How does an antibody grip a largely helical surface where exposed phenylalanine and methionine side chains lie among arginines and a glutamate? It has to cover the oily groups without stranding the charges. That was the problem posed by our target, an HTH arsR-type domain-containing protein from Nocardiaceae.

The target sequence was: MTTATERIGRAITAGGPDVTGKSPLAYSGGVSEGTDPGEVFRALADPTRRVILDELAERDGQTLFELCGRLTMRHQLSSTRQAISQHLDVLSGAGLVRTSREGRYKFHYLNREPLRNLTDRWLKE

The starting antibody Fv was: VH: EVQLVESGGGLVQPGGSLRLSCAASGFGYSFALMHWVRQAPGKGLEWVAVVTTDGTGTNYADSVKGRFTISADTSKNTAYLQMNSLRAEDTAVYYCSRDDDDFDKPRFYWGQGTLVTVSS VL: DIQMTQSPSSLSASVGDRVTITCRASQDIGNYLAWYQQKPGKAPKLLIYSANPLESGVPSRFSGSRSGTDFTLTISSLQPEDFATYYCQQYYYFGVLLTFGQGTKVEIK

This is the structural model for those sequences.
Amino acid sequence: MTTATERIGRAITAGGPDVTGKSPLAYSGGVSEGTDPGEVFRALADPTRRVILDELAERDGQTLFELCGRLTMRHQLSSTRQAISQHLDVLSGAGLVRTSREGRYKFHYLNREPLRNLTDRWLKE
Amino acid sequence: EVQLVESGGGLVQPGGSLRLSCAASGFGYSFALMHWVRQAPGKGLEWVAVVTTDGTGTNYADSVKGRFTISADTSKNTAYLQMNSLRAEDTAVYYCSRDDDDFDKPRFYWGQGTLVTVSS
Amino acid sequence: DIQMTQSPSSLSASVGDRVTITCRASQDIGNYLAWYQQKPGKAPKLLIYSANPLESGVPSRFSGSRSGTDFTLTISSLQPEDFATYYCQQYYYFGVLLTFGQGTKVEIK
């Protein structure tokens, strides 16, 4: 049950082991604590990814199957499992989603910290 | 051990109604898609309807839209198919199928079926 | 809608024969195709998911393949317990829109 995950070479289990220090992105500006602001903006640009974040904000800790089901059946989004999984990979790479494996299930959680860091920059106390 | 048990089939006149139940037991994670799939005598498999186990999303085959209603009761781990305005061509064995899987492969579980006969 | 065209509708074969059943999708469905075996009076039994991997407990004489929108189920050496009806099933849109091929009855010659 773990072979596909281990064949990828790194489990999508948390935002912590994400690659940091990637090359500068199109969004320039100040220094961001933690996540590259350009990756966050690119991740948020897609409407489906914003709906995924909305779902996780309403109900945190969902499996890929549950997200696919809720996106398809509640939000009328026509998508494959692979397409939703790719969106989750982008969100994880931006630090907006982290995962935790419990038994045979992988749960996805909203991580608000990159959003807070981004907004703090222009909405300082 | 996982199990799906259909019930509620029987003999009914054209224009009549029946309600089918599919009770699920032994499943660990509770979110799934619950399907009804039917098979007329000597014929192939035909998908009928789907509901999310939380009851919030549904979809139907064109052949049954407006006549059939699928629902779910999370507290009883049960999906229902309310069949109204029944026709002779609705005669079939009705199977319940549960689709759950998170990552590595889809899992399609099937019940044993319940017979619906629409005849005068 | 996605339509699945399955052929042949029936075939006669002897124990030990190589049997090939095909299914064509009306559009690209990737590998989102399953094969089922059904015996009279029984529910369908999953044989193959995602076009080629075998479900647990399925004998290795069964195999699946894909070429574009054409999918093939092969039984390399037919056994007495393999006389049944076989169905393909697409689940491309996350399993909320399912369609089945019309079935292939494999009969004893």

All structures, and all verdicts on binding, were computed rather than measured. Numbering runs sequentially along each chain, and residues without a heavy-chain or light-chain label belong to the target.

We began with light-chain F94->P in CDR-L3, where the phenylalanine lay against target F65, C68 and G69. Against the running best, our starting design, it likely tied on binding and was set aside. Proline kept F65 and C68 and exchanged G69 for R81, so a smaller ring apparently sufficed.

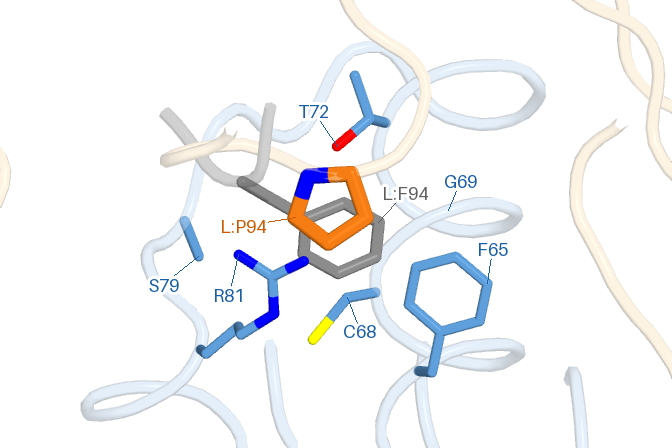
Light-chain F94->P is shown with the old side chain gray, the new one orange, and target residues, including F65, C68 and R81, blue. These views use one predicted model apiece and draw its polar contacts as dashes; a bond that most other predictions lack is treated as absent in the text.

Next came heavy-chain T56->S in CDR-H2 and heavy-chain D102->E in CDR-H3. The threonine had touched R74, while the aspartate met T63 and L64 and hydrogen-bonded to the backbone of L64 and F65. The variant showed essentially unchanged predicted binding. In a shifted pose, serine grazed R70 and R74, and glutamate reached Y105 and formed a salt bridge with R104, perhaps offsetting the lost hydrogen bonds.

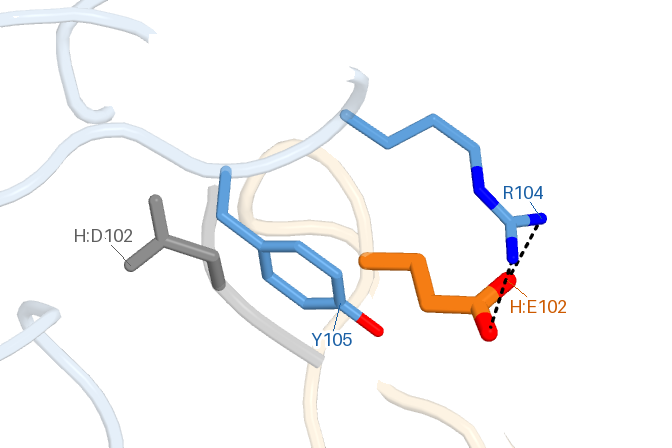
Heavy-chain D102->E appears by target R104 and Y105, with the old binder overlaid on the new pose.

The following step paired heavy-chain A32->L in CDR-H1 with heavy-chain F103->L in CDR-H3. The alanine had brushed F65, and the phenylalanine rested on K106. Here, predicted binding suffered. The complex could not be modelled reliably, so contacts offered no explanation.

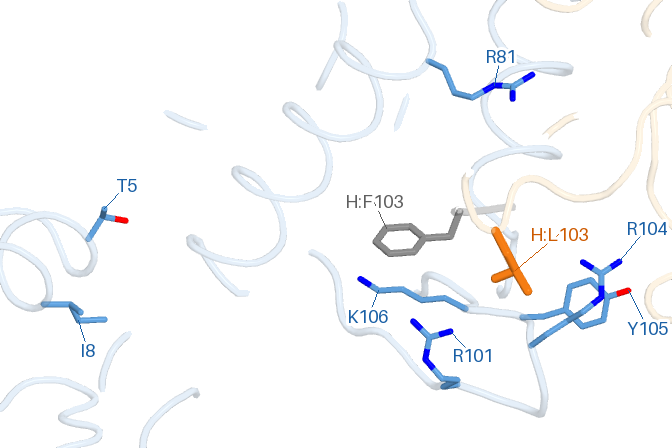
Heavy-chain F103->L is drawn with target R81, R104, Y105 and K106.

Then came heavy-chain D100->E, light-chain Y93->W and light-chain V96->F, all in the third CDR loops. The aspartate had skimmed F65 and the tyrosine S78 and S79, while the valine sat against T72. Predicted affinity was similar to that of the running best. The pose moved and phenylalanine added M73, but glutamate and tryptophan made only glancing contact.

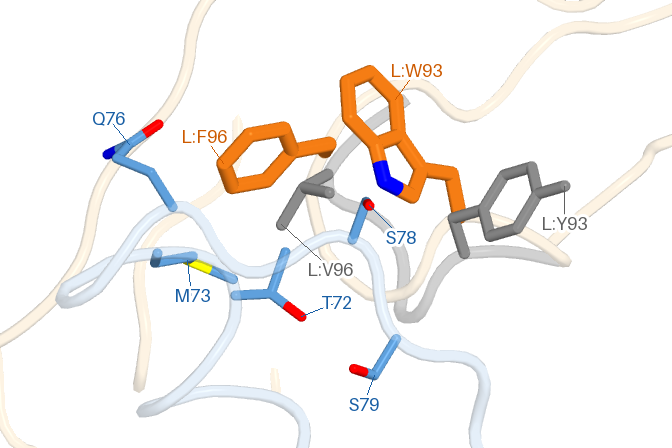
Light-chain Y93->W and light-chain V96->F appear with target T72, M73 and S78.

Light-chain Y32->M replaced a CDR-L1 tyrosine that hydrogen-bonded to the backbone of Q82. The thing to know about this edit is that it left the predicted strength of the interaction alone. The binder shifted and methionine found no lasting partner, suggesting that the bond was dispensable.

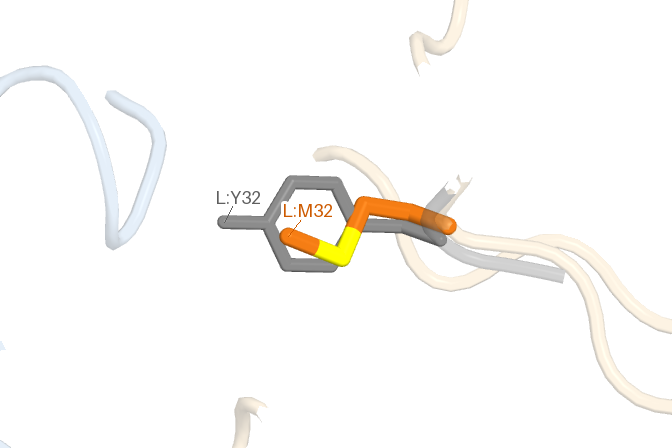
Light-chain Y32->M is shown with the old binder overlaid on the new pose and no target residue near enough to draw.

Light-chain Y93->L revisited the tyrosine at the edge of S78 and S79. Against the running best, it likely tied on binding. Leucine settled onto S78 while heavy-chain D99 lost F65, possibly an even trade. We still held the starting design.

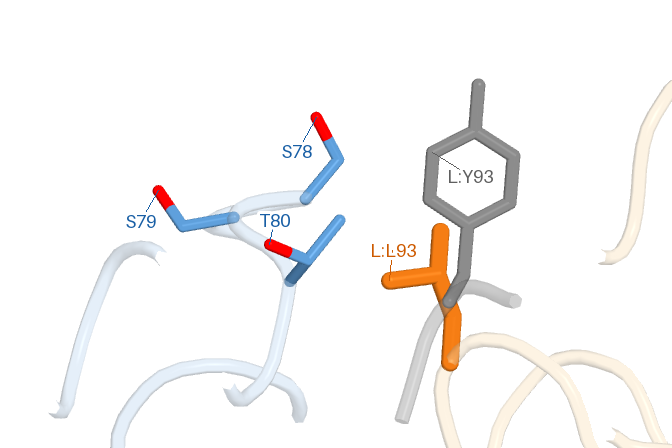
Light-chain Y93->L appears beside target S78, S79 and T80.

The next step combined heavy-chain L33->Y in CDR-H1 with heavy-chain T52->L in CDR-H2. The old residues had touched F65 and M73, respectively. This variant showed far better predicted binding and became the running best. Tyrosine lay against F65 and G69 and hydrogen-bonded to their backbone, while leucine covered G69, R70 and M73. Glycine leaves a helix's backbone exposed, and the larger side chains plausibly filled that hollow, though this step could not divide the credit.

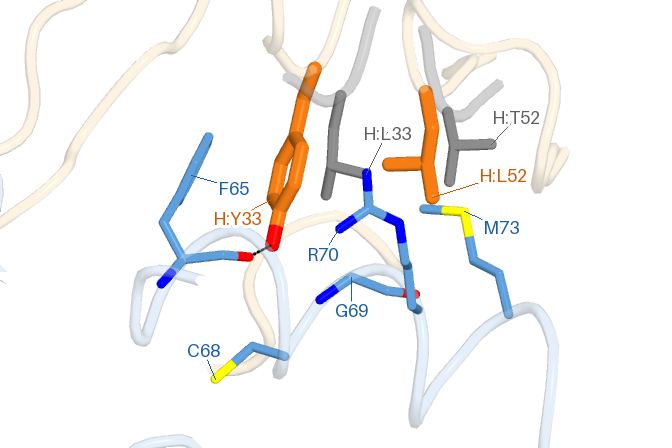
Heavy-chain L33->Y and heavy-chain T52->L are drawn with target F65, G69, R70 and M73.

On that background, light-chain Y93->S replaced a ring now resting on S78. Predicted binding was essentially unaffected. Serine only grazed S79, and with tryptophan and leucine also tolerated, this position seemed to contribute little.

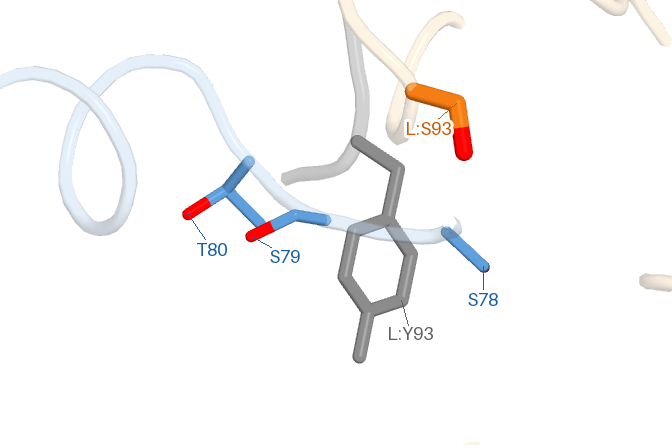
Light-chain Y93->S appears beside target S78, S79 and T80.

Heavy-chain F31->K and heavy-chain A32->F followed in CDR-H1. The original phenylalanine had spanned F65, E66 and R70, while the alanine scarcely reached F65. Predicted affinity was far lower than for the running best. Lysine touched E66 but sat near the positive R59, and the new phenylalanine found no stable contact. Heavy-chain V50 also lost M73, and heavy-chain L52 lost R70. Poorer packing and charge repulsion may both have contributed.

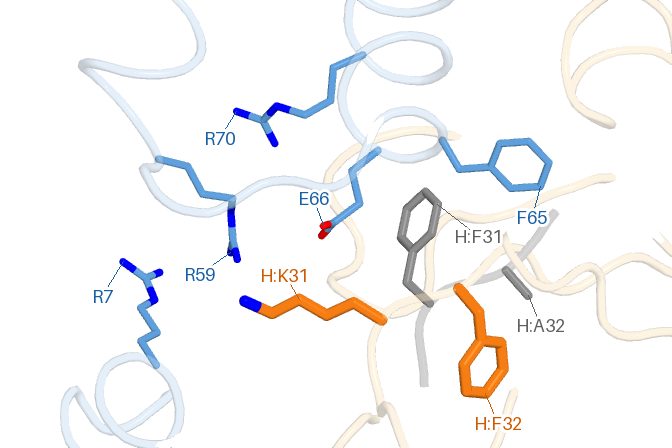
Heavy-chain F31->K and heavy-chain A32->F are shown with target R59, F65, E66 and R70.

Another step joined heavy-chain Y29->A, heavy-chain F31->I and light-chain Y32->F. In CDR-H1, the tyrosine had hydrogen-bonded to E66 and leaned on Y105 and F107, and the phenylalanine covered F65, E66 and R70. The light-chain tyrosine had brushed R81 and Q82. The thing to know about this trio is that it greatly weakened the predicted interaction. The pose changed, and among the new residues only isoleucine held a contact, with E66. Losing aromatic coverage was a plausible cause, though no edit was isolated.

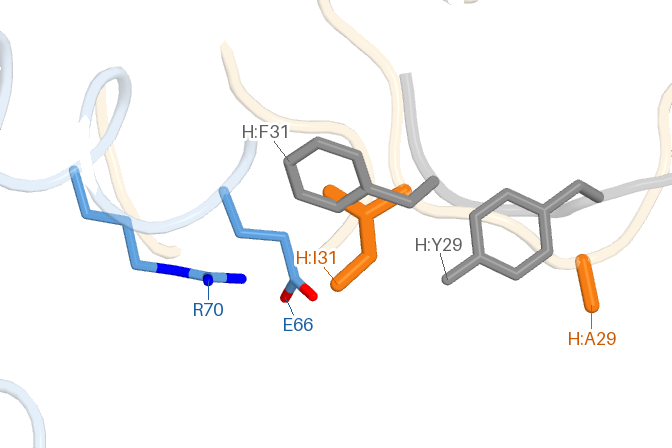
Heavy-chain Y29->A and heavy-chain F31->I appear by target E66 and R70, with the old binder overlaid on the new pose.

Heavy-chain Y29->R then changed only the tyrosine that met E66, Y105 and F107. Against the running best, it likely tied on binding. Arginine retained just Y105, so neither the ring nor its hydrogen bond appeared essential.

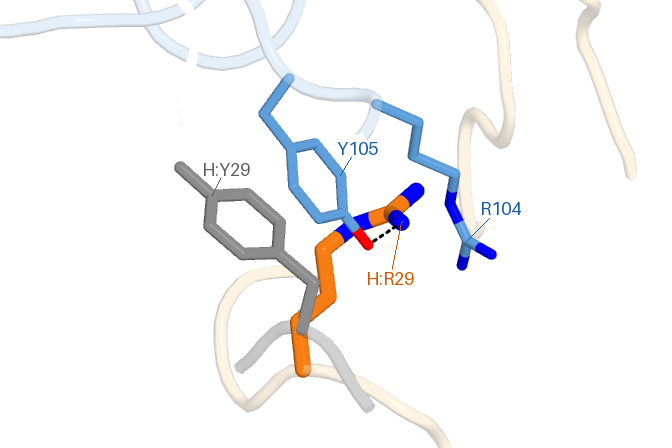
Heavy-chain Y29->R appears by target R104 and Y105, with the old binder overlaid on the new pose.

Heavy-chain L52->D put a charge where leucine had covered G69, R70 and M73. The variant showed far poorer predicted binding. Aspartate formed a salt bridge with R70 but gave up the packing. The ion pair probably could not repay the lost nonpolar contact and the cost of stripping water from a carboxylate.

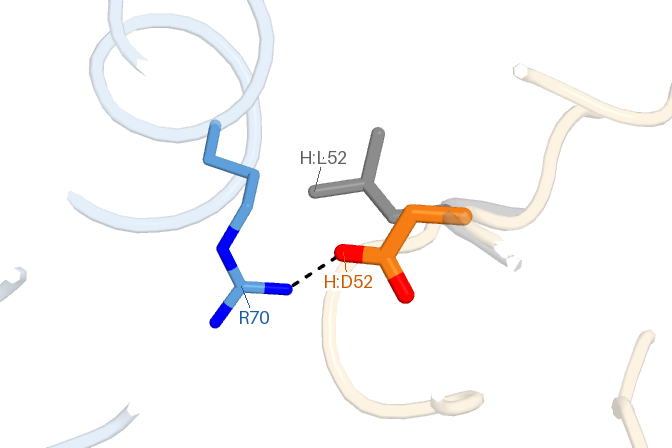
Heavy-chain L52->D appears by target R70, with the old binder overlaid on the new pose.

Next were heavy-chain F103->Y, light-chain Y32->T and light-chain G95->L. The phenylalanine had touched K106 and made a backbone hydrogen bond to R81, the tyrosine skimmed R81 and Q82, and the CDR-L3 glycine had no regular partner. With these edits, predicted binding suffered. The new tyrosine kept K106, threonine was disengaged, and leucine reached T72 and M73. The pose shifted, and heavy-chain V50, heavy-chain L52 and light-chain V96 lost M73, R70 and T72, respectively. Added bulk may have displaced existing contacts.

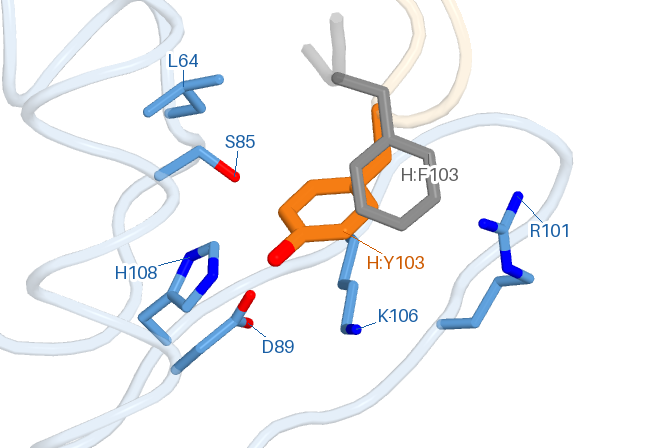
Heavy-chain F103->Y appears with target L64, K106 and H108, with the old binder overlaid on the new pose.

Heavy-chain Y33->L came with light-chain Y32->D. The former tyrosine had hydrogen-bonded to the backbone of F65 and G69, and the latter lightly touched R81 and Q82. Predicted affinity was far lower than for the running best. In an altered pose, leucine hardly reached F65 and aspartate held nothing. Since light-chain Y32 had been replaceable earlier, suspicion fell on the heavy-chain edit, although the new charge could also have mattered.

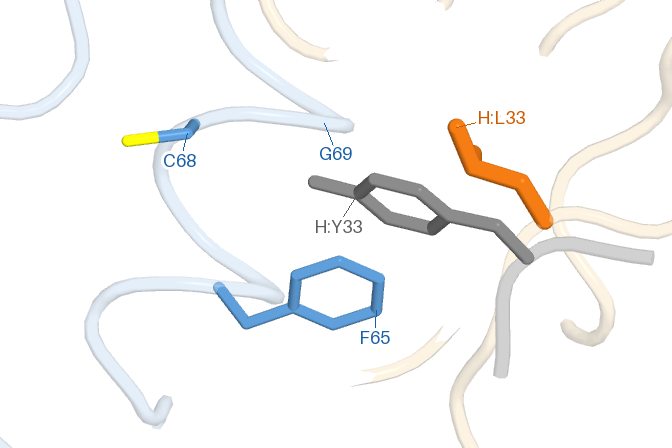
Heavy-chain Y33->L is drawn with target F65, C68 and G69.

Light-chain F94->P then returned, with the phenylalanine now against C68 and R81. The thing to know this time is that it strengthened the predicted interaction, and it joined the running best. Proline kept both contacts and added a backbone hydrogen bond to T72. The same edit had tied earlier, so its benefit apparently depended on the heavy-chain edits adopted in between.

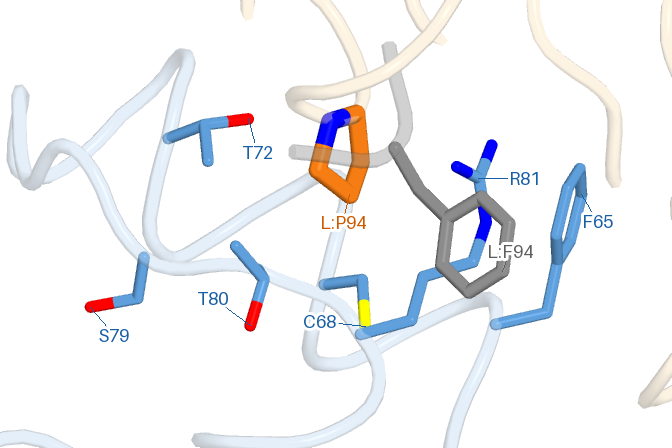
Light-chain F94->P appears with target C68, T72 and R81.

Heavy-chain T58->S in CDR-H2 was then combined with heavy-chain D99->Q and heavy-chain D101->N in CDR-H3. The threonine had grazed M73, both aspartates lay against F65, and heavy-chain D101 formed a salt bridge with R81. Against the running best, the set likely won on binding and was kept. Serine made backbone hydrogen bonds with M73 and Q76, both amides retained F65, and asparagine added Y105. Nearby, heavy-chain N59 hydrogen-bonded to Q76, and heavy-chain F103 gained L64 and F65. Neutral amides may have suited the aromatic surface better despite the lost salt bridge, but no edit was tested alone.

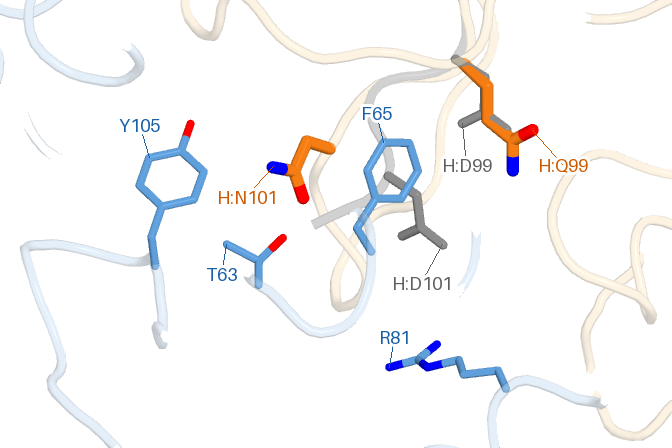
Heavy-chain D101->N and heavy-chain D99->Q are shown with target F65, R81 and Y105.

That design was the overall best, with a confidently modelled interface and far better predicted binding than the start. It carried the heavy-chain edits L33->Y, T52->L, T58->S, D99->Q and D101->N, along with light-chain F94->P.

Its sequence was: VH: EVQLVESGGGLVQPGGSLRLSCAASGFGYSFAYMHWVRQAPGKGLEWVAVVLTDGTGSNYADSVKGRFTISADTSKNTAYLQMNSLRAEDTAVYYCSRQDNDFDKPRFYWGQGTLVTVSS VL: DIQMTQSPSSLSASVGDRVTITCRASQDIGNYLAWYQQKPGKAPKLLIYSANPLESGVPSRFSGSRSGTDFTLTISSLQPEDFATYYCQQYYYPGVLLTFGQGTKVEIK

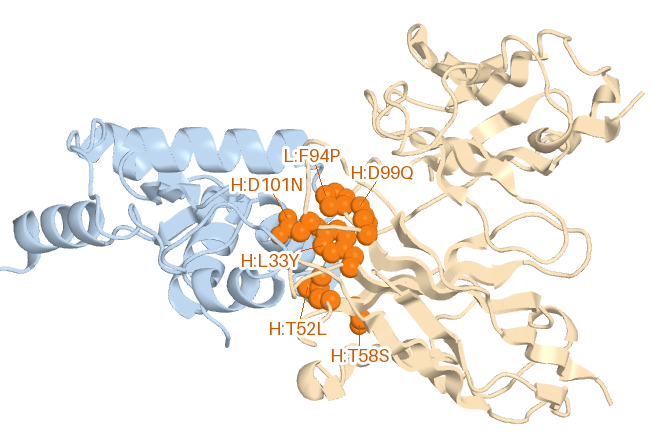
The final complex shows the target in pale blue, the binder in pale orange, and side chains changed from the start as orange spheres.

So what did this target want? The predictions favored close coverage of its helix from F65 to M73, with phenylalanine at heavy-chain 31, a tyrosine able to hydrogen-bond to backbone at heavy-chain 33, and nonpolar leucine at heavy-chain 52. With those in place, they favored proline at light-chain 94 and, as a set, serine at heavy-chain 58 with neutral amides at heavy-chain 99 and 101. Light-chain 93 was permissive, and heavy-chain 29 accepted arginine.

The clearest thing to avoid was trading the packing at heavy-chain 52 for a salt bridge. Replacing heavy-chain F31, Y33 or F103, or enlarging heavy-chain A32 or light-chain G95, also looked unfavorable, though those warnings came only from combined edits.